The starting design is a 94-residue minibinder directed at an ESAT-6-like protein from Mycobacterium. All structures and binding outcomes here are computed, and none comes from an experiment.

Target sequence: MSYELTMKLEAMASAAHVLANQADELQEELDSITCDWRELSSTWTGVAASAFEPPWEEWHAGAVKSAEILSEHSQLLMQSLDLMLDHESTAVKAFEALYRKGPAV

Starting design: MLEDKIKELRKLLEKEKNPEVQKRGIELADLAEKNKNNPLVKIVGTILLSIIVKFVEAAQGTTGNPELQRELNEVLVVMVTSATRLIKAIVAAS

The two are predicted to dock like this:
Amino acid sequence: MSYELTMKLEAMASAAHVLANQADELQEELDSITCDWRELSSTWTGVAASAFEPPWEEWHAGAVKSAEILSEHSQLLMQSLDLMLDHESTAVKAFEALYRKGPAV
Amino acid sequence: MLEDKIKELRKLLEKEKNPEVQKRGIELADLAEKNKNNPLVKIVGTILLSIIVKFVEAAQGTTGNPELQRELNEVLVVMVTSATRLIKAIVAAS
């Protein structure tokens, strides 16, 4: 029981870490892409610059917001998992103490 | 590059459950494919789609959290429509 519960909680923690890593990776790629855009757009003048900047800014704001949403969710999931692990660890300790007296394996 | 991202986007959209993300995503993919030989569309389109495909995939992976999925999908619509506007502006300027 304790082993299987621990594996399930570790799988949940692993999934939460995957989400956090995806958010971090997205933020890093956004920084790189933003630098690429600045370099590309620095060579534009006149009508092209004024036509491209508004839709780029809207796209970029959306991308930044999406990275923030993922990061905030991963953070909340980690907090929830920490609370669950604290609760489950207490219950597991109580169960194991009782079970050591004569468990029917 | 751009062709690979268009293909990846279309594959994700085949299984997309949000109808607005799917509809607008297909429109973006069609526009990018129609103009894939435009040099600026190749560069800018690759930039825009590389993030969009990651975000579409991330939103699809959150089926167990409908509020997160809703929030991501609302922003996805903005990202897809703004990408479409940018590509249209590039094409018009070409």
């Amino acid at each position: 029981m304790s082993y299987e519960l621990t594996m399930k909680l570790e799988a949940m923690a692993s999934a939460a870490h995957v989400l956090a890593n995806q958010a971090d990776e997205l933020q890093e790629e956004l920084d790189s892409i933003t630098c690429d855009w600045r370099e590309l757009s620095s060579t534009w003048t006149g009508v092209a610059a004024s036509a491209f900047e508004p839709p780029w800014e809207e796209w970029h704001a959306g991308a930044v917001k999406s990275a923030e949403i993922l990061s905030e969710h991963s953070q909340l999931l980690m907090q929830s998992l920490d609370l669950m692990l604290d609760h489950e660890s207490t219950a597991v300790k109580a169960f194991e103490a009782l079970y050591r007296k004569g468990p029917a394996v | 590059m751009l062709e690979d991202k268009i293909k990846e986007l279309r594959k994700l959209l085949e299984k997309e459950k949000n109808p607005e993300v799917q509809k607008r995503g297909i429109e973006l993919a069609d526009l990018a494919e129609k103009n894939k030989n435009n040099p600026l569309v190749k560069i800018v389109g690759t930039i825009l789609l590389s993030i969009i495909v990651k975000f579409v995939e991330a939103a699809q992976g959150t089926t167990g959290n409908p509020e997160l999925q809703r929030e991501l999908n609302e922003v996805l619509v903005v990202m897809v429509t703004s990408a479409t506007r940018l590509i249209k502006a590039i094409v018009a300027a070409s």

The binder lays its third and fourth helices along a largely helical face of the target. At one end, binder Leu40, Val44 and Leu86 sit among the target's aromatic Trp37, Trp44, Phe52 and Trp56. In the middle, binder Leu48, Ile51, Met79 and Ser82 surround target Trp59. At the other end, binder Leu68 and Leu72 meet a patch formed by target Ile69, Leu70 and His73. Salt bridges join binder Lys54 to target Glu29 and binder Arg85 to target Glu58. Each mutant is made from the best design so far, the incumbent, and compared with it.

## Mutant 1: L68N

L68N sharply reduces predicted binding. Binder Leu68, early in helix 4, rests against target His73, whereas the mutant cannot be placed on the target with confidence. Asparagine is polar and probably a poor substitute for leucine's hydrophobic surface here. The starting design remains the incumbent.

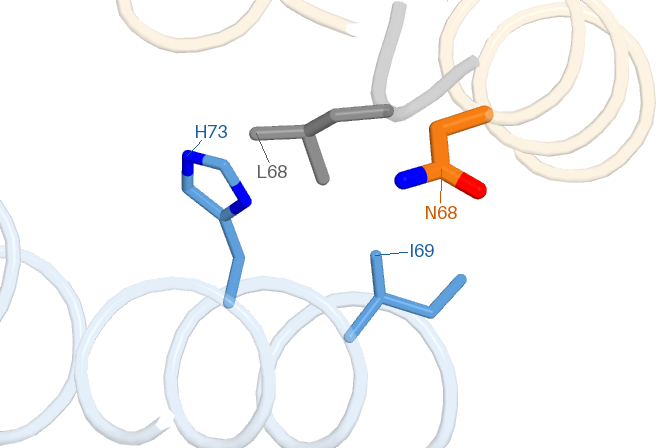
L68N, laid onto the earlier design's pose, with the old side chain gray, the new one orange, and target Ile69 and His73 blue. These views use one predicted model apiece and draw its polar contacts as dashes; a bond that most other predictions lack is treated as absent in the text.

## Mutant 2: L48A

With L48A, computed binding goes down steeply. Binder Leu48 reaches from helix 3 to target Trp56 and Trp59, and with alanine there no reliable complex is predicted. This design may depend on leucine's reach to cover those rings. The mutation is dropped.

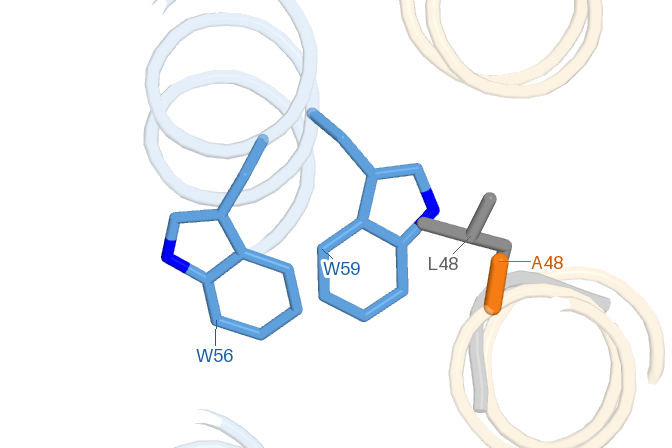
L48A beside target Trp56 and Trp59.

## Mutant 3: V75I

Predicted binding is greatly reduced by V75I. Binder Val75, on helix 4, lies against target Gly62 and Lys65; the mutant's placement is too uncertain to assign contacts. Glycine lets a neighbouring helix come very close, so even one added methylene may be too much. Valine stays.

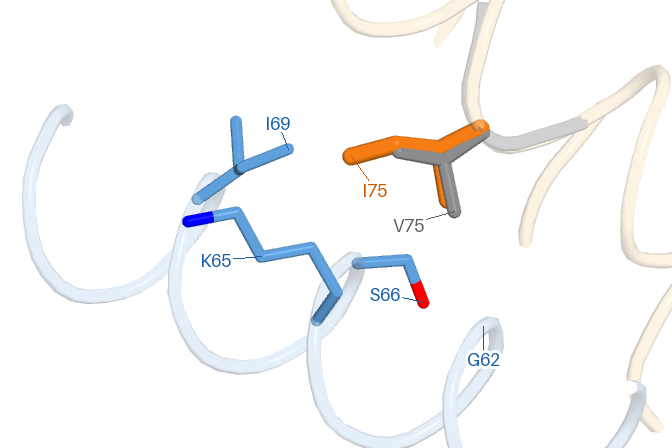
V75I, laid onto the earlier design's pose, with target Gly62, Lys65, Ser66 and Ile69.

## Mutant 4: F55N, L72V and A83I

Together, F55N, L72V and A83I send computed binding far down. In the incumbent, Phe55 on helix 3 meets target Ser66, while on helix 4 Leu72 covers target Ile69 and Leu70 and Ala83 grazes target Trp59. The mutant has no dependable pose. Lost hydrophobic surface or crowding at position 83 could be responsible, but the mutations cannot be separated, and none is kept.

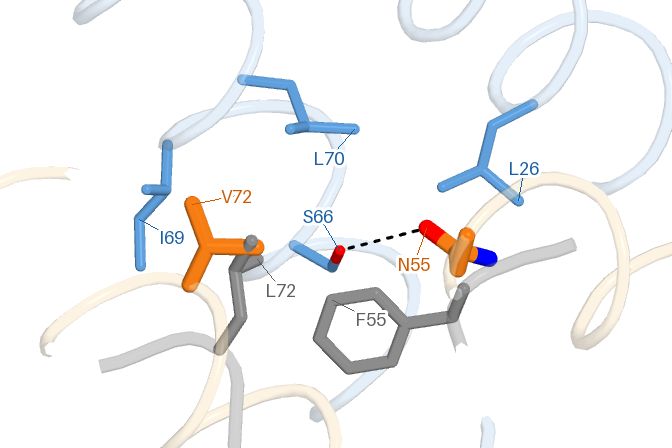
F55N and L72V with target Leu26, Ser66, Ile69 and Leu70.

## Mutant 5: T62A

T62A greatly improves predicted binding and gives a new incumbent. Binder position 62 lies in the loop between helices 3 and 4, and neither threonine nor alanine holds a steady contact with the target.

The changes appear nearby. Binder Glu67 gains contact with target His73 and binder Leu68 with target Leu19, while binder Glu71 comes near the like-charged target Glu72. Binder Asn65 gives up its packing and hydrogen bond with His73, and binder Ala58 leaves target Leu70. The altered loop may let this end settle differently, though the contacts do not explain so large a gain.

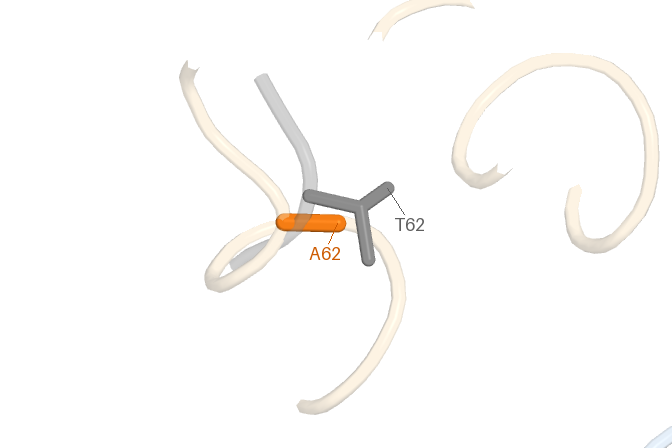
T62A, with no target residue close enough to be drawn.

## Mutant 6: M79L

Computed binding goes down with M79L. At this helix 4 position, leucine meets target Trp59, Gly62 and Ala63 just as methionine does. Elsewhere, binder Ile47 loses target Trp56 and binder Glu71 stops resting on target His73. The branched side chain may shift the helices unfavourably in this background, and the incumbent stands.

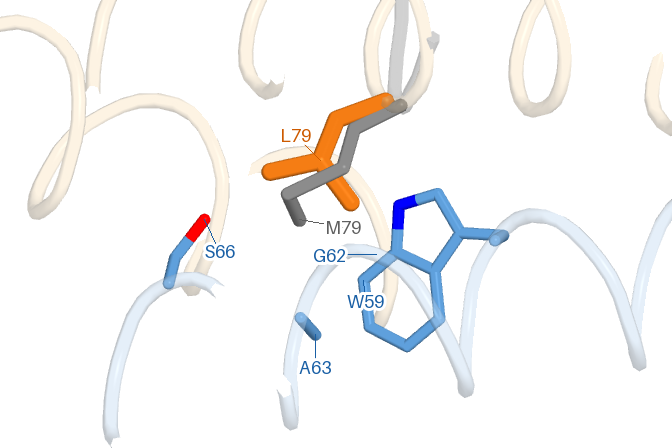
M79L among target Trp59, Gly62, Ala63 and Ser66.

## Mutant 7: L68S

L68S leaves predicted binding much reduced. The incumbent's Leu68 now touches target Leu19 as well as His73, and the serine mutant finds no convincing placement. Both polar replacements fare badly, which suggests that this position needs a sizeable hydrophobic side chain. Leucine is retained.

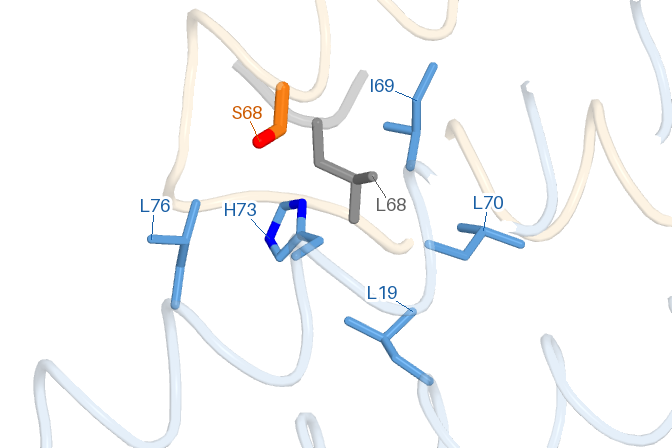
L68S with target Leu19, Ile69, Leu70, His73 and Leu76.

## Mutant 8: I47M, M79L and K88E

Predicted binding is improved when I47M, M79L and K88E are combined, and all three enter the incumbent. On helix 3, binder Met47 keeps isoleucine's contact with target Ile33 but trades Trp56 for Asp36. On helix 4, Leu79 retains target Trp59, Gly62 and Ala63, and position 88 has no lasting target contact before or after. Binder Leu48 also loses target Trp56, and binder Glu71 its packing against target His73.

Since M79L alone is unfavourable, the gain presumably comes from one or both of its companions, or from the combination. The contacts do not say which.

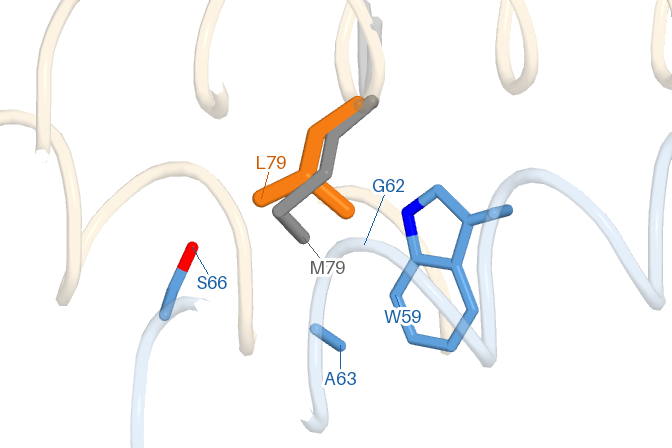
The M79L mutation of this mutant, with target Trp59, Gly62, Ala63 and Ser66.

## Mutant 9: K54R

K54R leaves predicted binding essentially unchanged. Binder Lys54, on helix 3, leans on target Leu26 and pairs with target Glu29. Arginine does the same and adds a salt bridge to target Glu25. Either positive side chain seems to suit this acidic patch, perhaps because exposed ion pairs compete with water and an extra one adds little. The incumbent keeps lysine.

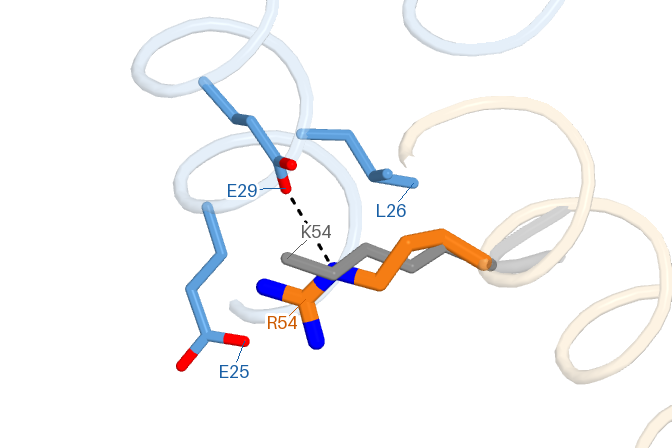
K54R next to target Glu25, Leu26 and Glu29.

## Mutant 10: L40I, E71R and L86F

With L40I, E71R and L86F, computed binding goes down sharply. On helix 3, binder Leu40 touches target Leu40, Trp44 and Phe52, of which isoleucine keeps only Trp44. On helix 4, Arg71 still meets target Ile69 but lacks glutamate's hydrogen bond to target His73; it pairs with target Glu72 while approaching the positive target Lys65. Binder Phe86 keeps leucine's target partners, Trp37, Phe52, Pro55 and Trp56.

Elsewhere, binder Val44 parts from target Trp37, binder Val78 from target Glu58, and binder Ser82 loses its hydrogen bond to target Trp59. The larger ring may prop the surfaces apart, but no mutation can be blamed alone. All are discarded.

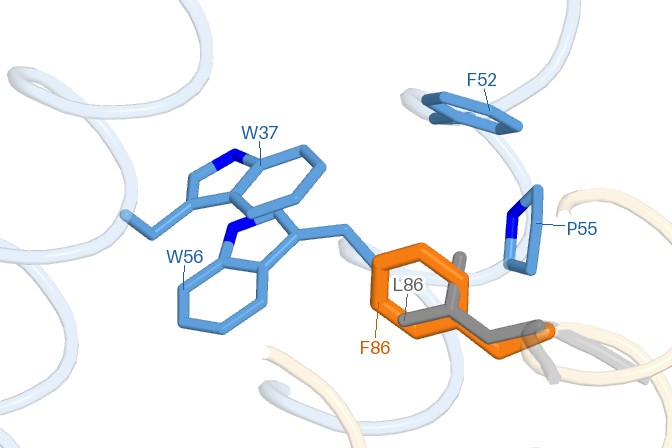
L86F among target Trp37, Phe52, Pro55 and Trp56.

## Mutant 11: S82K

S82K reduces predicted binding by a wide margin. Binder Ser82, on helix 4, fits against target Glu58 and Trp59 and hydrogen bonds to the Trp59 backbone. Lysine exchanges this for a salt bridge with Glu58. Binder Leu86 gains Trp59, but binder Leu72 loses target Ile69 and binder Val75 loses target Gly62 and Lys65. The long side chain probably displaces the helix, at a cost the ion pair cannot repay. Serine stays.

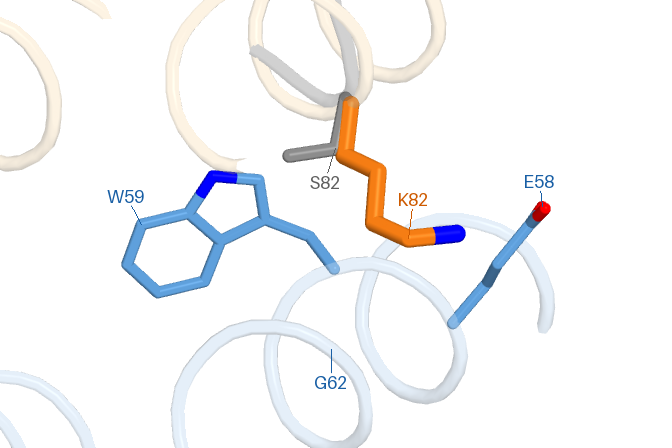
S82K, with the old binder laid onto the new pose, beside target Glu58, Trp59 and Gly62.

## Mutant 12: A58I

Computed binding holds about level with A58I. Binder Ala58, late in helix 3, touches target Leu70 in the incumbent, and isoleucine reaches target Gln22 as well. There appears to be room for more bulk, but hydrocarbon against a polar glutamine may offer little. The mutation is not adopted.

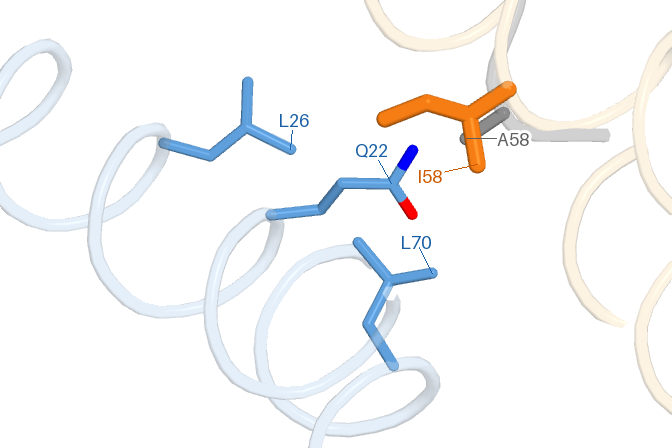
A58I with target Gln22, Leu26 and Leu70.

## Mutant 13: F55V

Computed binding goes up with F55V, which joins the incumbent. By this stage binder Phe55 spreads from helix 3 across target Leu26, Ala63, Ser66, Ala67 and Leu70, whereas valine touches only Ser66. On helix 4, however, binder Glu71 gains packing against target His73 and binder Val75 against Ser66. Removing the ring plausibly lets that helix sit closer, so a side chain with many neighbours need not be the best fit.

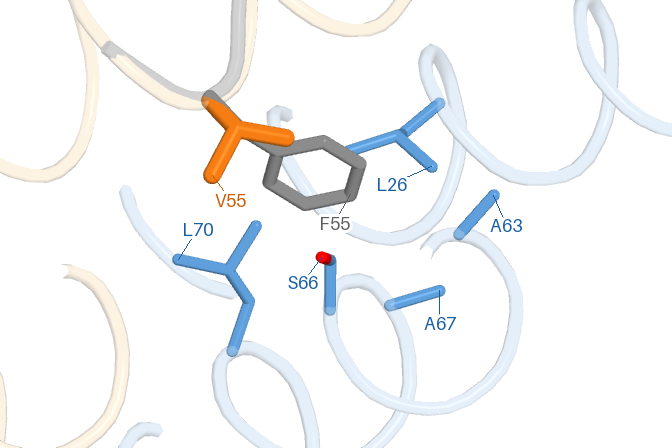
F55V facing target Leu26, Ala63, Ser66, Ala67 and Leu70.

## Mutant 14: L40W, M47R and R85Y

The combination of L40W, M47R and R85Y leaves predicted binding about the same. On helix 3, binder Trp40 keeps target Leu40 and Trp44 but loses Phe52, and binder Arg47 keeps target Ile33 and Asp36, adding a salt bridge to the latter. On helix 4, Tyr85 forfeits the bridge to target Glu58 and only brushes target Pro55. Binder Ser50 gains a hydrogen bond to target Glu29, while binder Ile51 loses target Leu30. Gains and losses may cancel, and the incumbent holds.

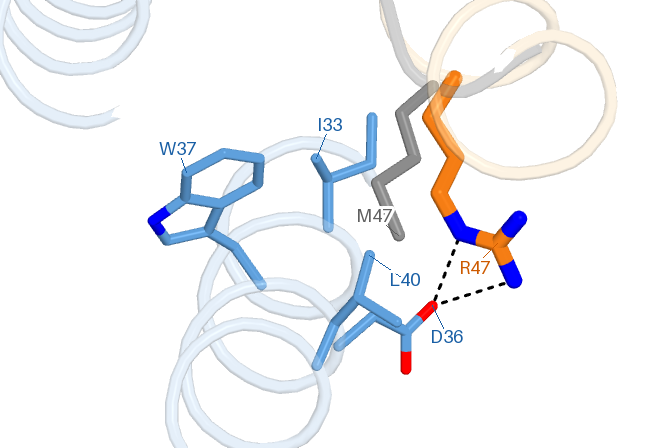
M47R with target Ile33, Asp36, Trp37 and Leu40.

## Mutant 15: I52Y, E67N and A93L

After I52Y, E67N and A93L, predicted binding is effectively unchanged. Binder Ile52, on helix 3, only skims target Trp59, and tyrosine has no consistent contact. On helix 4, Asn67 has less contact with target His73 than glutamate does, while Leu93 adds target Val47 and Ala48 to alanine's contact with Phe52. These peripheral positions seem tolerant, although opposing effects could be hidden. None of the mutations is carried forward.

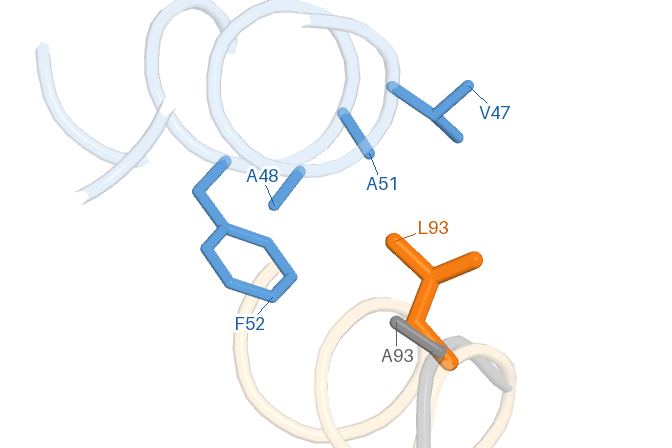
A93L near target Val47, Ala48, Ala51 and Phe52.

## Mutant 16: M47L

M47L makes no appreciable difference to computed binding. On helix 3, binder Leu47 keeps methionine's contact with target Ile33 and drops that with target Asp36. This suggests that merely touching the aspartate contributes little. Methionine remains.

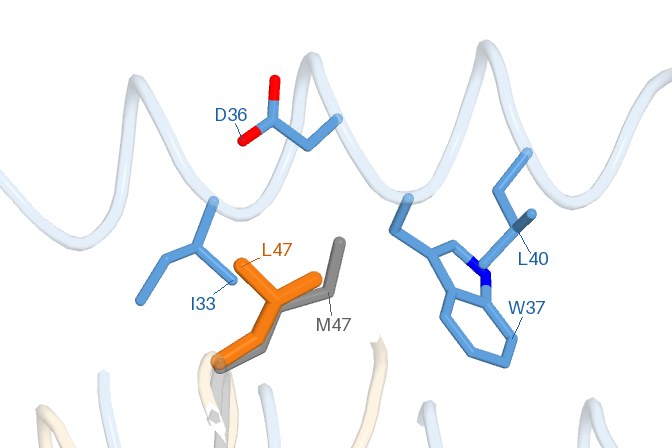
M47L with target Ile33, Asp36, Trp37 and Leu40.

## Mutant 17: L48A

Made in the present incumbent, L48A leaves predicted binding roughly unchanged. Binder Leu48 now touches only target Trp59, and alanine preserves that contact. The same helix 3 mutation is very costly in the starting design, where leucine also covers target Trp56. The intervening mutations may have made the interface less dependent on this side chain, so its value depends on the background. Leucine is kept.

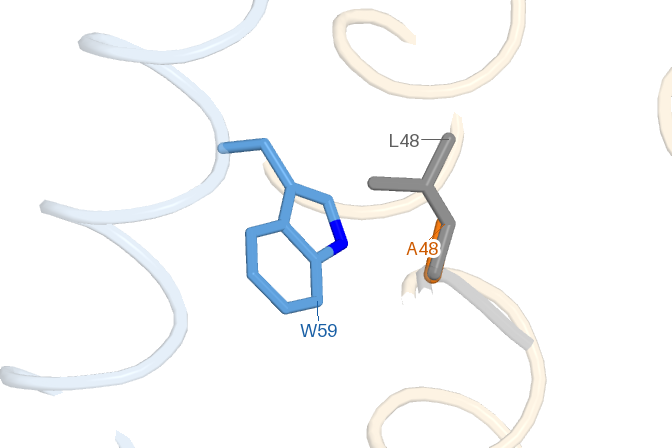
L48A beside target Trp59.

## The final design and what the target wants

The best design is mutant 13, which carries I47M, F55V, T62A, M79L and K88E. Its predicted binding is greatly improved over the start, and its interface is modelled with confidence.

Final design: MLEDKIKELRKLLEKEKNPEVQKRGIELADLAEKNKNNPLVKIVGTMLLSIIVKVVEAAQGATGNPELQRELNEVLVVLVTSATRLIEAIVAAS

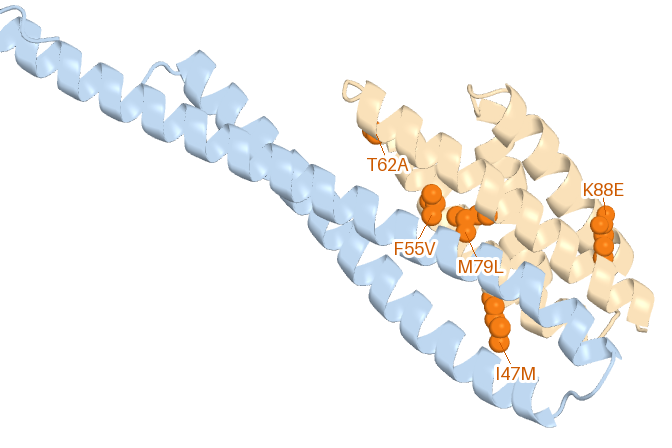
The whole final complex, with the target pale blue, the binder pale orange, and side chains that differ from the start as orange spheres.

The predictions favor two closely fitted helices with mostly aliphatic side chains facing the target. Binder Leu40, Val44 and Leu86 cover the aromatic end, binder Leu48, Ile51 and Leu79 gather around target Trp59, and binder Leu68 and Leu72 hold the end near target Leu70 and His73. Single mutations argue most clearly for a hydrophobic residue at binder position 68, a compact valine at 75 and a small serine at 82, where it can hydrogen bond to the target backbone. Alanine is preferred to threonine at loop position 62, and valine to phenylalanine at 55.

Along the edges, lysine or arginine at binder position 54 complements target Glu29, and methionine or leucine at 47 covers target Ile33. Extra contacts at 54 and 58 bring no clear predicted gain. The predictions argue against small polar residues at 68, against added bulk at 75 or 82 where helix 4 runs close to the target, and against shortening Leu48 unless the rest of the design is predicted to tolerate it.